The target is a single-stranded DNA-binding protein from Enterobacterales, or possibly one domain of it. The site is a surface of β-strands and adjoining loops, with aromatic, aliphatic and basic side chains exposed. The binder is an antibody Fv.

Target sequence: MVTVTGKITKGPKRVQNRTGKVMAVATILALSDRRSAYPLRVIAFDLLALELMLYQFGQTITVNGRTAYWNGYQVTASHISH

Starting binder: VH: QVQLLESGAELARPGASVKLSCKASGYTFTDYEMQWVRQRPGQGLEWIGAINPGDGATRYSQKFKGKATLTADTSSSTASMQLSSLASEDSAVYYCARQDDSDAYWGQGTSVTVSS VL: DIQMTQSPSSLSASLGGKVTITCKANQDIHEVLAWYQHKPGKGPRLLIYYADRLASGISSRFSGSGSGRDYSFSISNLEPEDAATYYCLQGASPTWTFGGGTKLEIK

A model of the two together, with the target as the first chain:
């Protein structure tokens, strides 16, 4: 589990799947004490996907979730806050 | 249409190096990592590594550190893999691929044959 | 690197039947798992992502399930074109790992 804060630089975008389950993706410019800011994809499912879709380009969000590396380092959200 | 077009078959001697290329089209090259995978004859798929064309960052399977070197040229939308110190066990088909969460696109594969 | 143990390594089944393939990780991969189909002379084809979600254009005859370390993949109502080698792939760590593969033959 990780917690990351960053400014939305791409999306959010809804991704439709065949089962009707909702998925959304956004990119944030993640802030780090140890290194330069870096782009990070945020993946959300179901209710969290709808919640992610309410945020806007340029808005800073904090995401708590699990890591994945499908397209580089990314986080699958368990919780999103402003 | 997303397309990945790999370079042609390679024949090399043991100890040599080869450089394989993968030209991407139909998407923003810098938005997605490029993956490299091989399959030796009669064997399963093996992940080699990935490169982020946007910043050049790389990730490698432990097995392929020192064997493979990944690069990307954003001006030509081309990812490349150099294989060094070739041995017979490096004879395989090598794929480039772009996979994200829900979609995957694969090159046609490049055959590399290492023979004395 | 995470180890993925896929079983069986091969199996044979009849048209119209159902098969199930399993993958076990040596650590929790929290559903960050894909299933691929690979036929000779073609590139691999993504079937399932995030353990149980169908990729675009993939028949619902394919399904996936599992959590933690243990994952399953099934093909129902087998058709001749399902003859292929199937692989799981974990993307939970910075270093991806394929399972060893399962060669499916249709009788």
């Amino acid at each position: 589990m990780v917690t990351v804060t960053g400014k939305i630089t791409k999306g959010p975008k809804r991704v439709q799947n065949r089962t009707g389950k909702v998925m959304a993706v956004a990119t944030i410019l993640a802030l780090s004490d140890r290194r330069s800011a870096y782009p990070l994809r945020v993946i959300a499912f179901d209710l969290l996907a709808l919640e992610l879709m309410l945020y806007q380009f340029g808005q800073t969000i904090t995401v708590n979730g699990r890591t994945a590396y499908w397209n580089g380092y990314q986080v699958t959200a368990s919780h999103i806050s402003h | 249409q997303v397309q990945l077009l790999e370079s042609g078959a390679e024949l090399a001697r043991p100890g040599a190096s080869v450089k394989l290329s993968c030209k991407a089209s139909g998407y923003t090259f810098t938005d997605y990592e490029m993956q490299w995978v091989r399959q030796r004859p009669g064997q399963g798929l093996e992940w080699i590594g990935a490169i982020n064309p946007g910043d050049g960052a790389t990730r490698y399977s432990q097995k392929f550190k020192g064997k493979a070197t990944l690069t990307a040229d954003t001006s030509s939308s081309t990812a490349s893999m150099q294989l060094s110190s070739l041995a017979s066990e490096d004879s395989a088909v090598y794929y480039c691929a772009r996979q994200d969460d829900s979609d995957a696109y694969w090159g046609q594969g490049t055959s590399v044959t290492v023979s004395s | 690197d995470i180890q993925m143990t896929q079983s069986p390594s091969s199996l044979s089944a009849s048209l119209g039947g159902k098969v199930t393939i399993t993958c076990k990780a040596n650590q929790d991969i929290h559903e960050v798992l894909a299933w691929y189909q690979h036929k000779p002379g073609k590139g691999p084809r993504l079937l399932i992502y995030y353990a149980d979600r169908l990729a675009s254009g993939i028949s619902s005859r394919f399904s996936g399930s599992g959590s933690g370390r243990d994952y399953s993949f099934s093909i129902s109502n087998l058709e001749p074109e399902d003859a292929a080698t199937y692989y799981c792939l974990q993307g939970a760590s910075p270093t991806w790992t394929f399972g060893g593969g399962t060669k499916l033959e249709i009788k």

All structures here are computed, and every call of stronger or weaker binding comes from a predicted score for the interface, not from a measurement. Numbering runs sequentially along each chain and follows no antibody scheme. Binder residues are marked heavy or light, and all others belong to the target.

In the starting model, the target's Y69–G72 loop sits between the two chains. Its W70 is surrounded by heavy Q99 and light V32, A34, Y50, L89 and W96, while heavy D31 and E33 hydrogen-bond to N71. On the neighbouring strands, heavy D101 reaches M23, R41 and I43, and light Y50 and R53 lie against F45. This design is the first incumbent, the best so far, on which the next mutation is made.

The first design carries light G91W, and predicted affinity decreases sharply. Light G91, in CDR-L3, makes a backbone-to-backbone hydrogen bond with target Y69. The variant has no reliable pose, so its contacts cannot be read. A plausible inference is that an indole does not fit where the two main chains approach so closely.

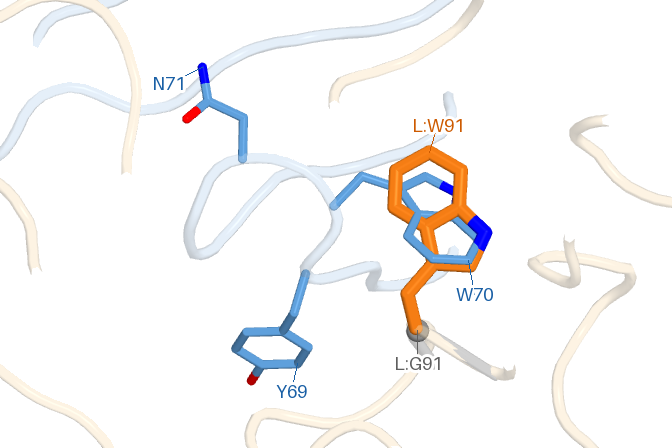
Light G91W, overlaid on the earlier pose near target Y69, W70 and N71, with the old side chain gray, the new one orange and target residues blue. These views use one predicted model apiece and draw its polar contacts as dashes; the text goes by what most predictions agree on, which may be fewer bonds.

With heavy D101E, in CDR-H3, predicted binding is stronger. The aspartate packs against target M23 and I43, forms a salt bridge with R41 and hydrogen-bonds to Q74. Glutamate gives up the Q74 bond, keeps the rest and also reaches W70. Elsewhere, heavy D100 comes against N71 and light R53 pairs with D46. The extra methylene may suit this partly hydrophobic patch by adding nonpolar surface and reach. This design becomes the incumbent.

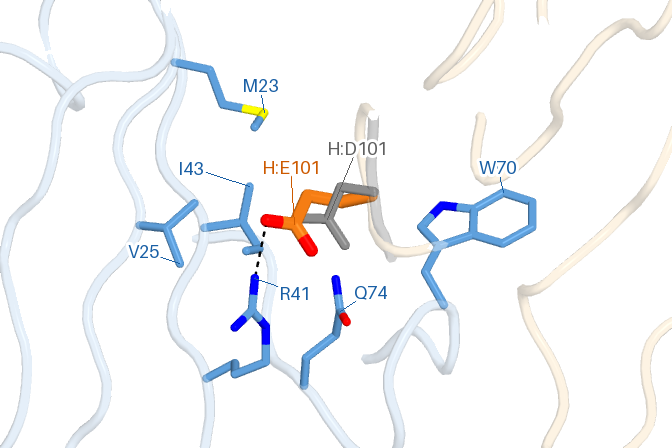
Heavy D101E among target M23, V25, R41, I43, W70 and Q74.

Light V32F+Y50W+L54D is far inferior by the score. In the incumbent, light V32 in CDR-L1 packs against target A68 and W70, and light Y50 in CDR-L2 rests on F45 and W70 and hydrogen-bonds to T76. Light L54 only grazes N17 and R18. No dependable pose emerges for the variant. Enlarging two neighbours of W70 could crowd it, but this design cannot separate the three mutations.

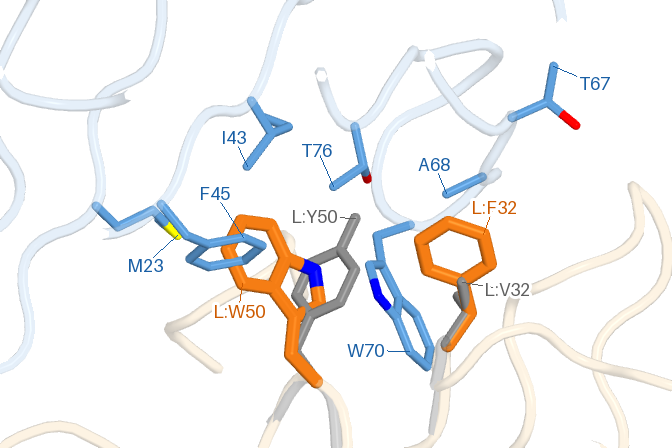
Light Y50W and V32F, superimposed on the earlier pose, with target M23, I43, F45, T67, A68, W70 and T76.

Predicted binding is much weaker for light V32W+A34E+Y50R. All three original side chains touch target W70, and the variant's placement is too uncertain to give new contacts. The mutations put a bulky ring and two charges around the target's indole, so crowding and the cost of burying charge are both possible causes. Neither can be pinned down.

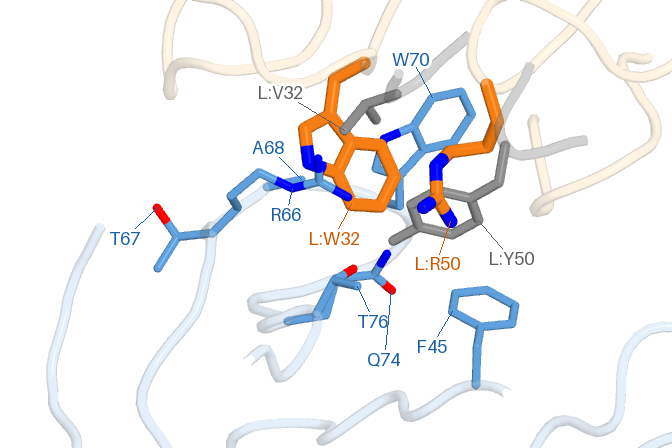
Light Y50R and V32W with target F45, R66, T67, A68, W70, Q74 and T76.

Next is heavy E33W, in CDR-H1, and predicted affinity increases. Tryptophan keeps the backbone hydrogen bond to target N71 and the packing on N71 and G72, though it loses glutamate's bond to the G72 backbone. Heavy Y32 now packs on N71, and salt bridges appear from heavy D31 to K13 and heavy D100 to R41. In exchange, heavy R59 loses its bond to Y69, heavy D100 leaves N71 and heavy E101 leaves M23. A broad ring probably covers this turn well without the desolvation cost of a carboxylate, although the surrounding adjustments may also contribute. The incumbent now carries heavy E33W+D101E.

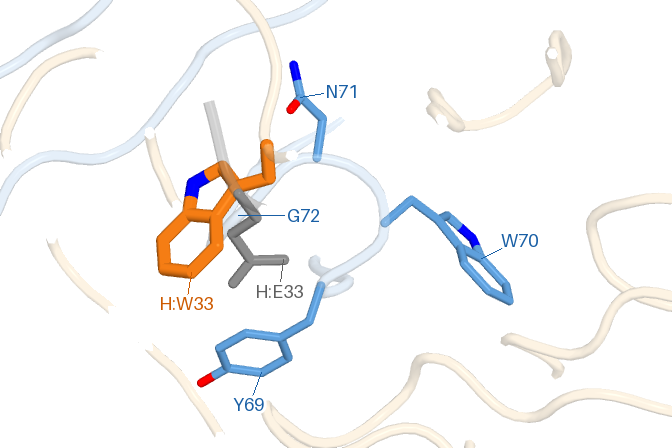
Heavy E33W beside target Y69, W70, N71 and G72.

Light V32F, this time alone, leaves predicted binding far weaker. Phenylalanine retains valine's contacts with target A68 and W70 and adds R66 and T67, so the mutated residue actually touches more of the target. However, heavy A104 and Y105 both lose hydrogen bonds to R18. The ring may wedge the partners out of register, with the cost appearing elsewhere in the interface. It could also account for much of the decrease in the earlier triple that contained it.

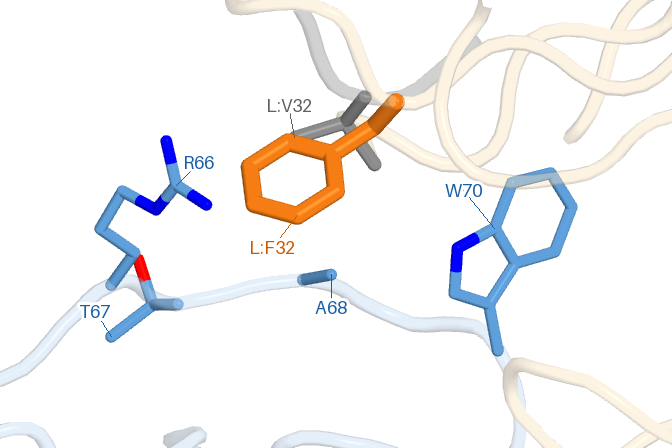
Light V32F against target R66, T67, A68 and W70.

The combination of heavy A57S+E101V and light V32E is superior by the score. The pose shifts. Heavy E101, which in the incumbent lies against target W70 and T76 and hydrogen-bonds to T76, gives way to a valine that packs on M23, I43 and W70. Light E32 keeps valine's contact with A68 and replaces packing on W70 with hydrogen bonds to W70 and T76. Heavy position 57, in CDR-H2, makes no lasting contact as either residue.

Heavy D100, light H30 and light Y50 gain packing on N71, R66 and F45 respectively, while heavy D31 loses K13 and heavy D103 loses N17 and R18. One reading is a favorable swap of roles, in which the heavy chain covers the nonpolar patch and the light chain supplies the acceptor for T76. No mutation can be credited individually, and all three pass into the new incumbent.

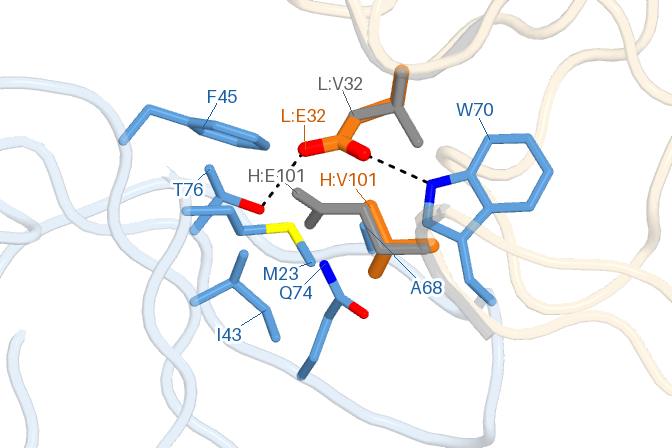
Heavy E101V and light V32E, with the old binder laid onto the new pose, near target M23, I43, F45, A68, W70, Q74 and T76.

Predicted affinity decreases with heavy S102V plus light E32Q+S56L, and the pose moves again. Light Q32 keeps target A68 and the hydrogen bond to W70 but loses the one to T76. Heavy position 102, previously only brushing V15 and M23, now packs on T19 and F45. Light position 56 goes from skimming R18 to packing on T19. Heavy D31 and D103 recover their links to K13 and R18, but heavy V101 comes off M23 and I43, and light H30 leaves R66. The peripheral gains seem not to repay the central losses, though which mutation drives this is unresolved.

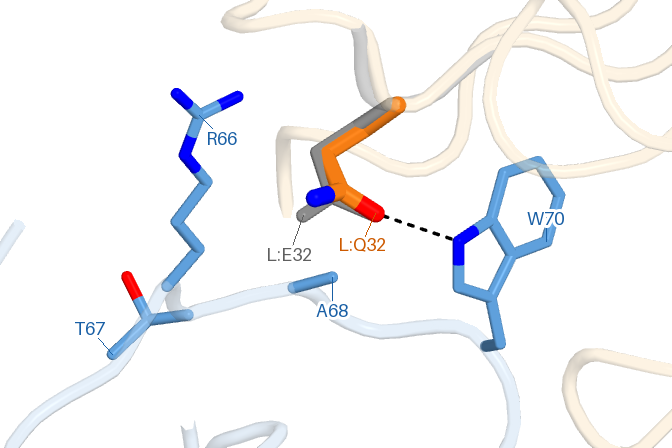
Light E32Q, with the old binder aligned to the new pose, beside target R66, T67, A68 and W70.

Light G91A leaves predicted affinity essentially unchanged. Alanine preserves the backbone bond to target Y69 and adds packing on W70, while light R53 loses its bond to the V22 backbone. Together with the tryptophan result, this suggests room for a methyl group but not for a large ring. The incumbent keeps glycine.

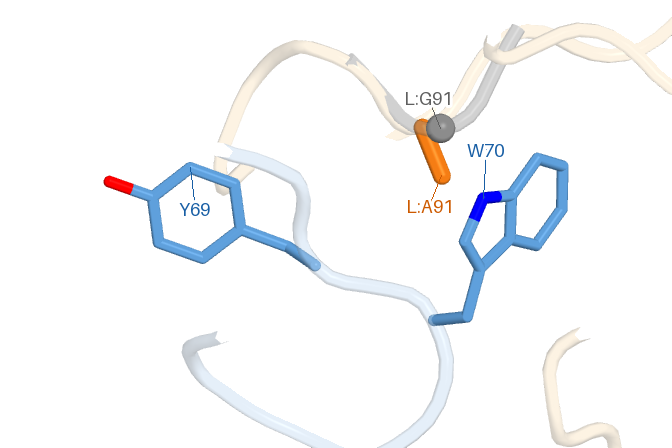
Light G91A next to target Y69 and W70.

For light D52Q, in CDR-L2, the score is about level. The aspartate's salt bridge with target K21 is lost, and glutamine makes only glancing contact. An unfavorable approach between the positive charges of light R53 and K21 also disappears. These changes may cancel, or the salt bridge may simply be worth little. The mutation is not kept.

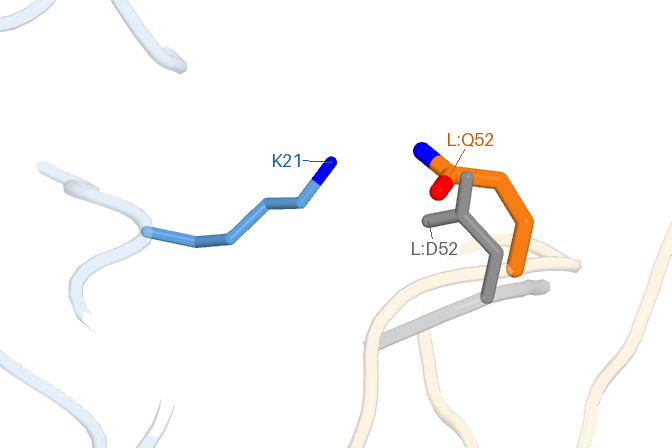
Light D52Q near target K21.

Predicted binding holds steady with light L54G. Leucine has no persistent target contact in the incumbent, and glycine just skirts target N17 and R18. The side chain appears to contribute little to the interface, and the incumbent stands.

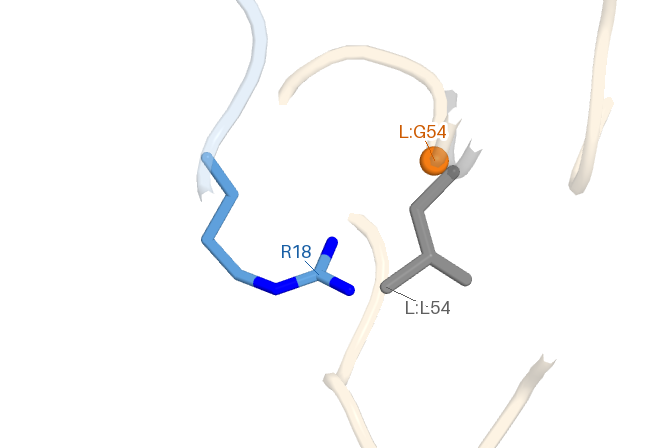
Light L54G near target R18.

Light S56D likewise makes no appreciable difference to predicted affinity. Serine and aspartate both sit at the very edge of contact with target R18, and light R53 loses its bond to V22. No salt bridge forms, so placing an acid near an arginine is not enough here. Serine stays.

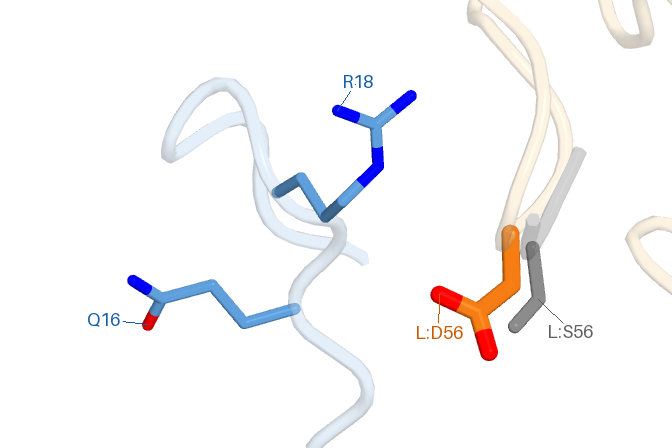
Light S56D with target Q16 and R18.

With light R53N, the design is on a par with the incumbent by the score. Arginine packs on target K21 and F45, hydrogen-bonds to the V22 backbone and pairs with D46, but also brings its charge close to K21. Asparagine keeps only the K21 packing and adds a bond to that residue's backbone, while light Y49 gains a bond to N17. Relief of repulsion and the new bonds may offset the losses. The mutation is not carried forward.

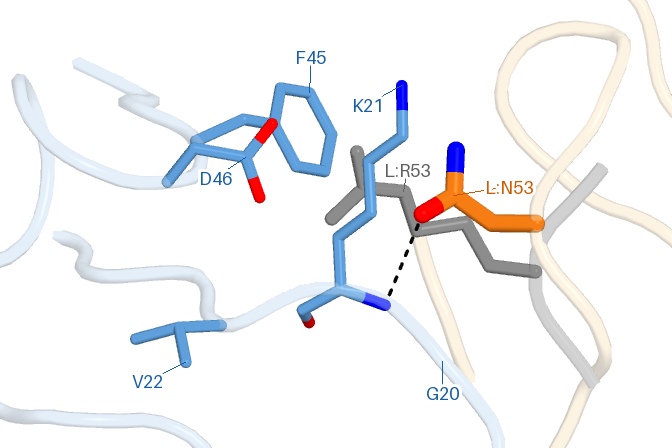
Light R53N among target G20, K21, V22, F45 and D46.

Heavy V101T yields much the same predicted binding. Threonine, similar in shape to valine, stays on target M23 but trades I43 and W70 for a hydrogen bond to Q74. Heavy S102 also settles against M23. The position apparently accepts either nonpolar packing or a mix of packing and hydrogen bonding. Valine remains in the incumbent.

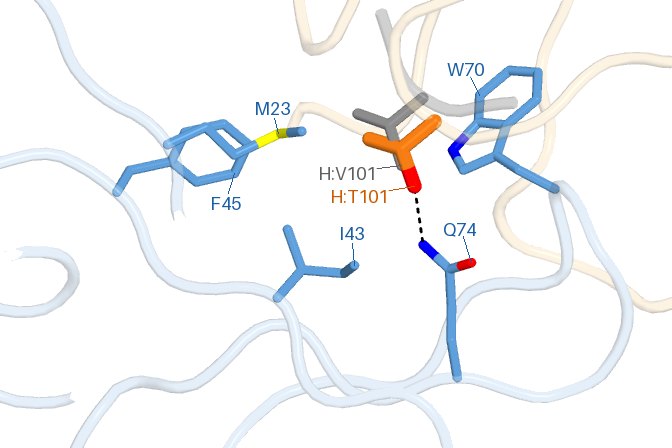
Heavy V101T with target M23, I43, F45, W70 and Q74.

Predicted affinity is effectively flat for light L33I. Both isomers make only marginal contact with target W70, and no other contact changes. This CDR-L1 side chain probably supports its own loop more than it engages the target. Leucine is retained.

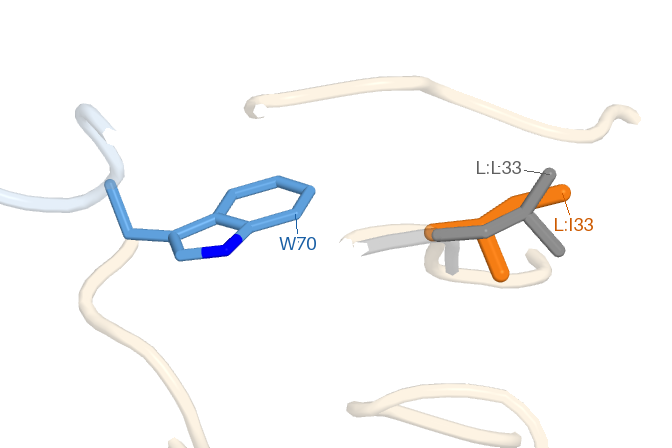
Light L33I near target W70.

Heavy S102R with light L33Y+Y50L is inferior by the score. Where serine scarcely meets target V15 and M23, arginine hydrogen-bonds to the V15 and K21 backbones and packs on N17 and M23. Light Y33 stays as remote from W70 as leucine was, and light L50 keeps F45 but loses tyrosine's contact with T76. Light H30 gains a backbone bond to R66, and light E32 packs and forms a salt bridge there. Meanwhile, light A34 loses W70 and light R53 moves away from K21. A looser fit around W70 and T76 may outweigh the new polar contacts, but the mutations' separate effects are unknown.

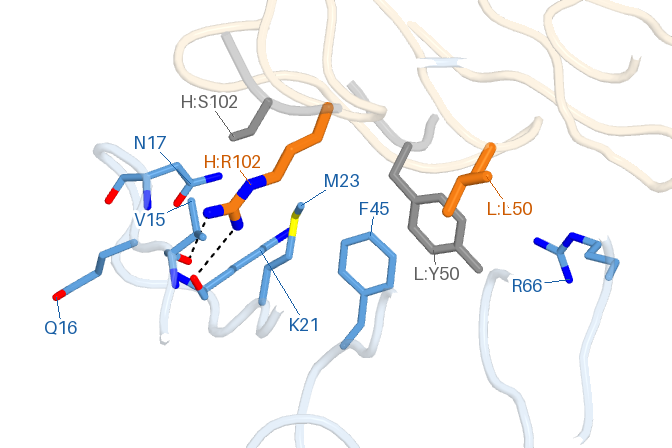
Heavy S102R and light Y50L with target V15, Q16, N17, K21, M23, F45 and R66.

The best design overall is the standing incumbent, with heavy E33W+A57S+D101V and light V32E relative to the start. Its predicted binding is far stronger than the starting design's, and its interface is modelled with confidence.

Final binder: VH: QVQLLESGAELARPGASVKLSCKASGYTFTDYWMQWVRQRPGQGLEWIGAINPGDGSTRYSQKFKGKATLTADTSSSTASMQLSSLASEDSAVYYCARQDVSDAYWGQGTSVTVSS VL: DIQMTQSPSSLSASLGGKVTITCKANQDIHEELAWYQHKPGKGPRLLIYYADRLASGISSRFSGSGSGRDYSFSISNLEPEDAATYYCLQGASPTWTFGGGTKLEIK

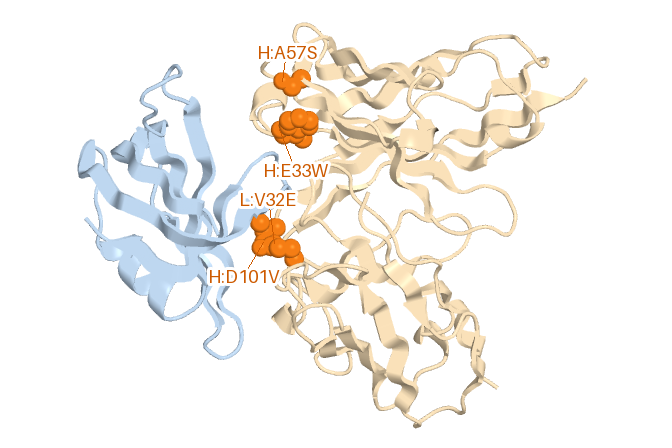
The whole final complex, with the target pale blue, the binder pale orange and side chains that differ from the start shown as orange spheres.

The predictions favor a binder built around the target's Y69–G72 loop. W70 is enclosed by heavy Q99 and V101 and light A34, L89 and W96. Y69 is held by light P94 and by hydrogen bonds to its backbone from light G91 and W96, with glycine or alanine fitting at light 91. Over N71 and G72, tryptophan at heavy 33 is preferred to glutamate.

On the strands, the best design sets a compact side chain at heavy 101 against M23 and I43, with valine and threonine serving about equally, while heavy D100 pairs with R41. Glutamate at light 32 hydrogen-bonds to W70 and T76, though its benefit is seen only in combination. Light Y50 covers F45 and T76 and is prudent to keep, since every design replacing it scores lower, albeit always with other mutations present.

The mutations tried singly at light 33, 52, 53, 54 and 56 barely move predicted affinity. What the predictions disfavor most clearly is a large aromatic at light 32 or 91, and they also suggest avoiding extra peripheral contacts that come at the expense of the fit around W70, M23, I43 and T76.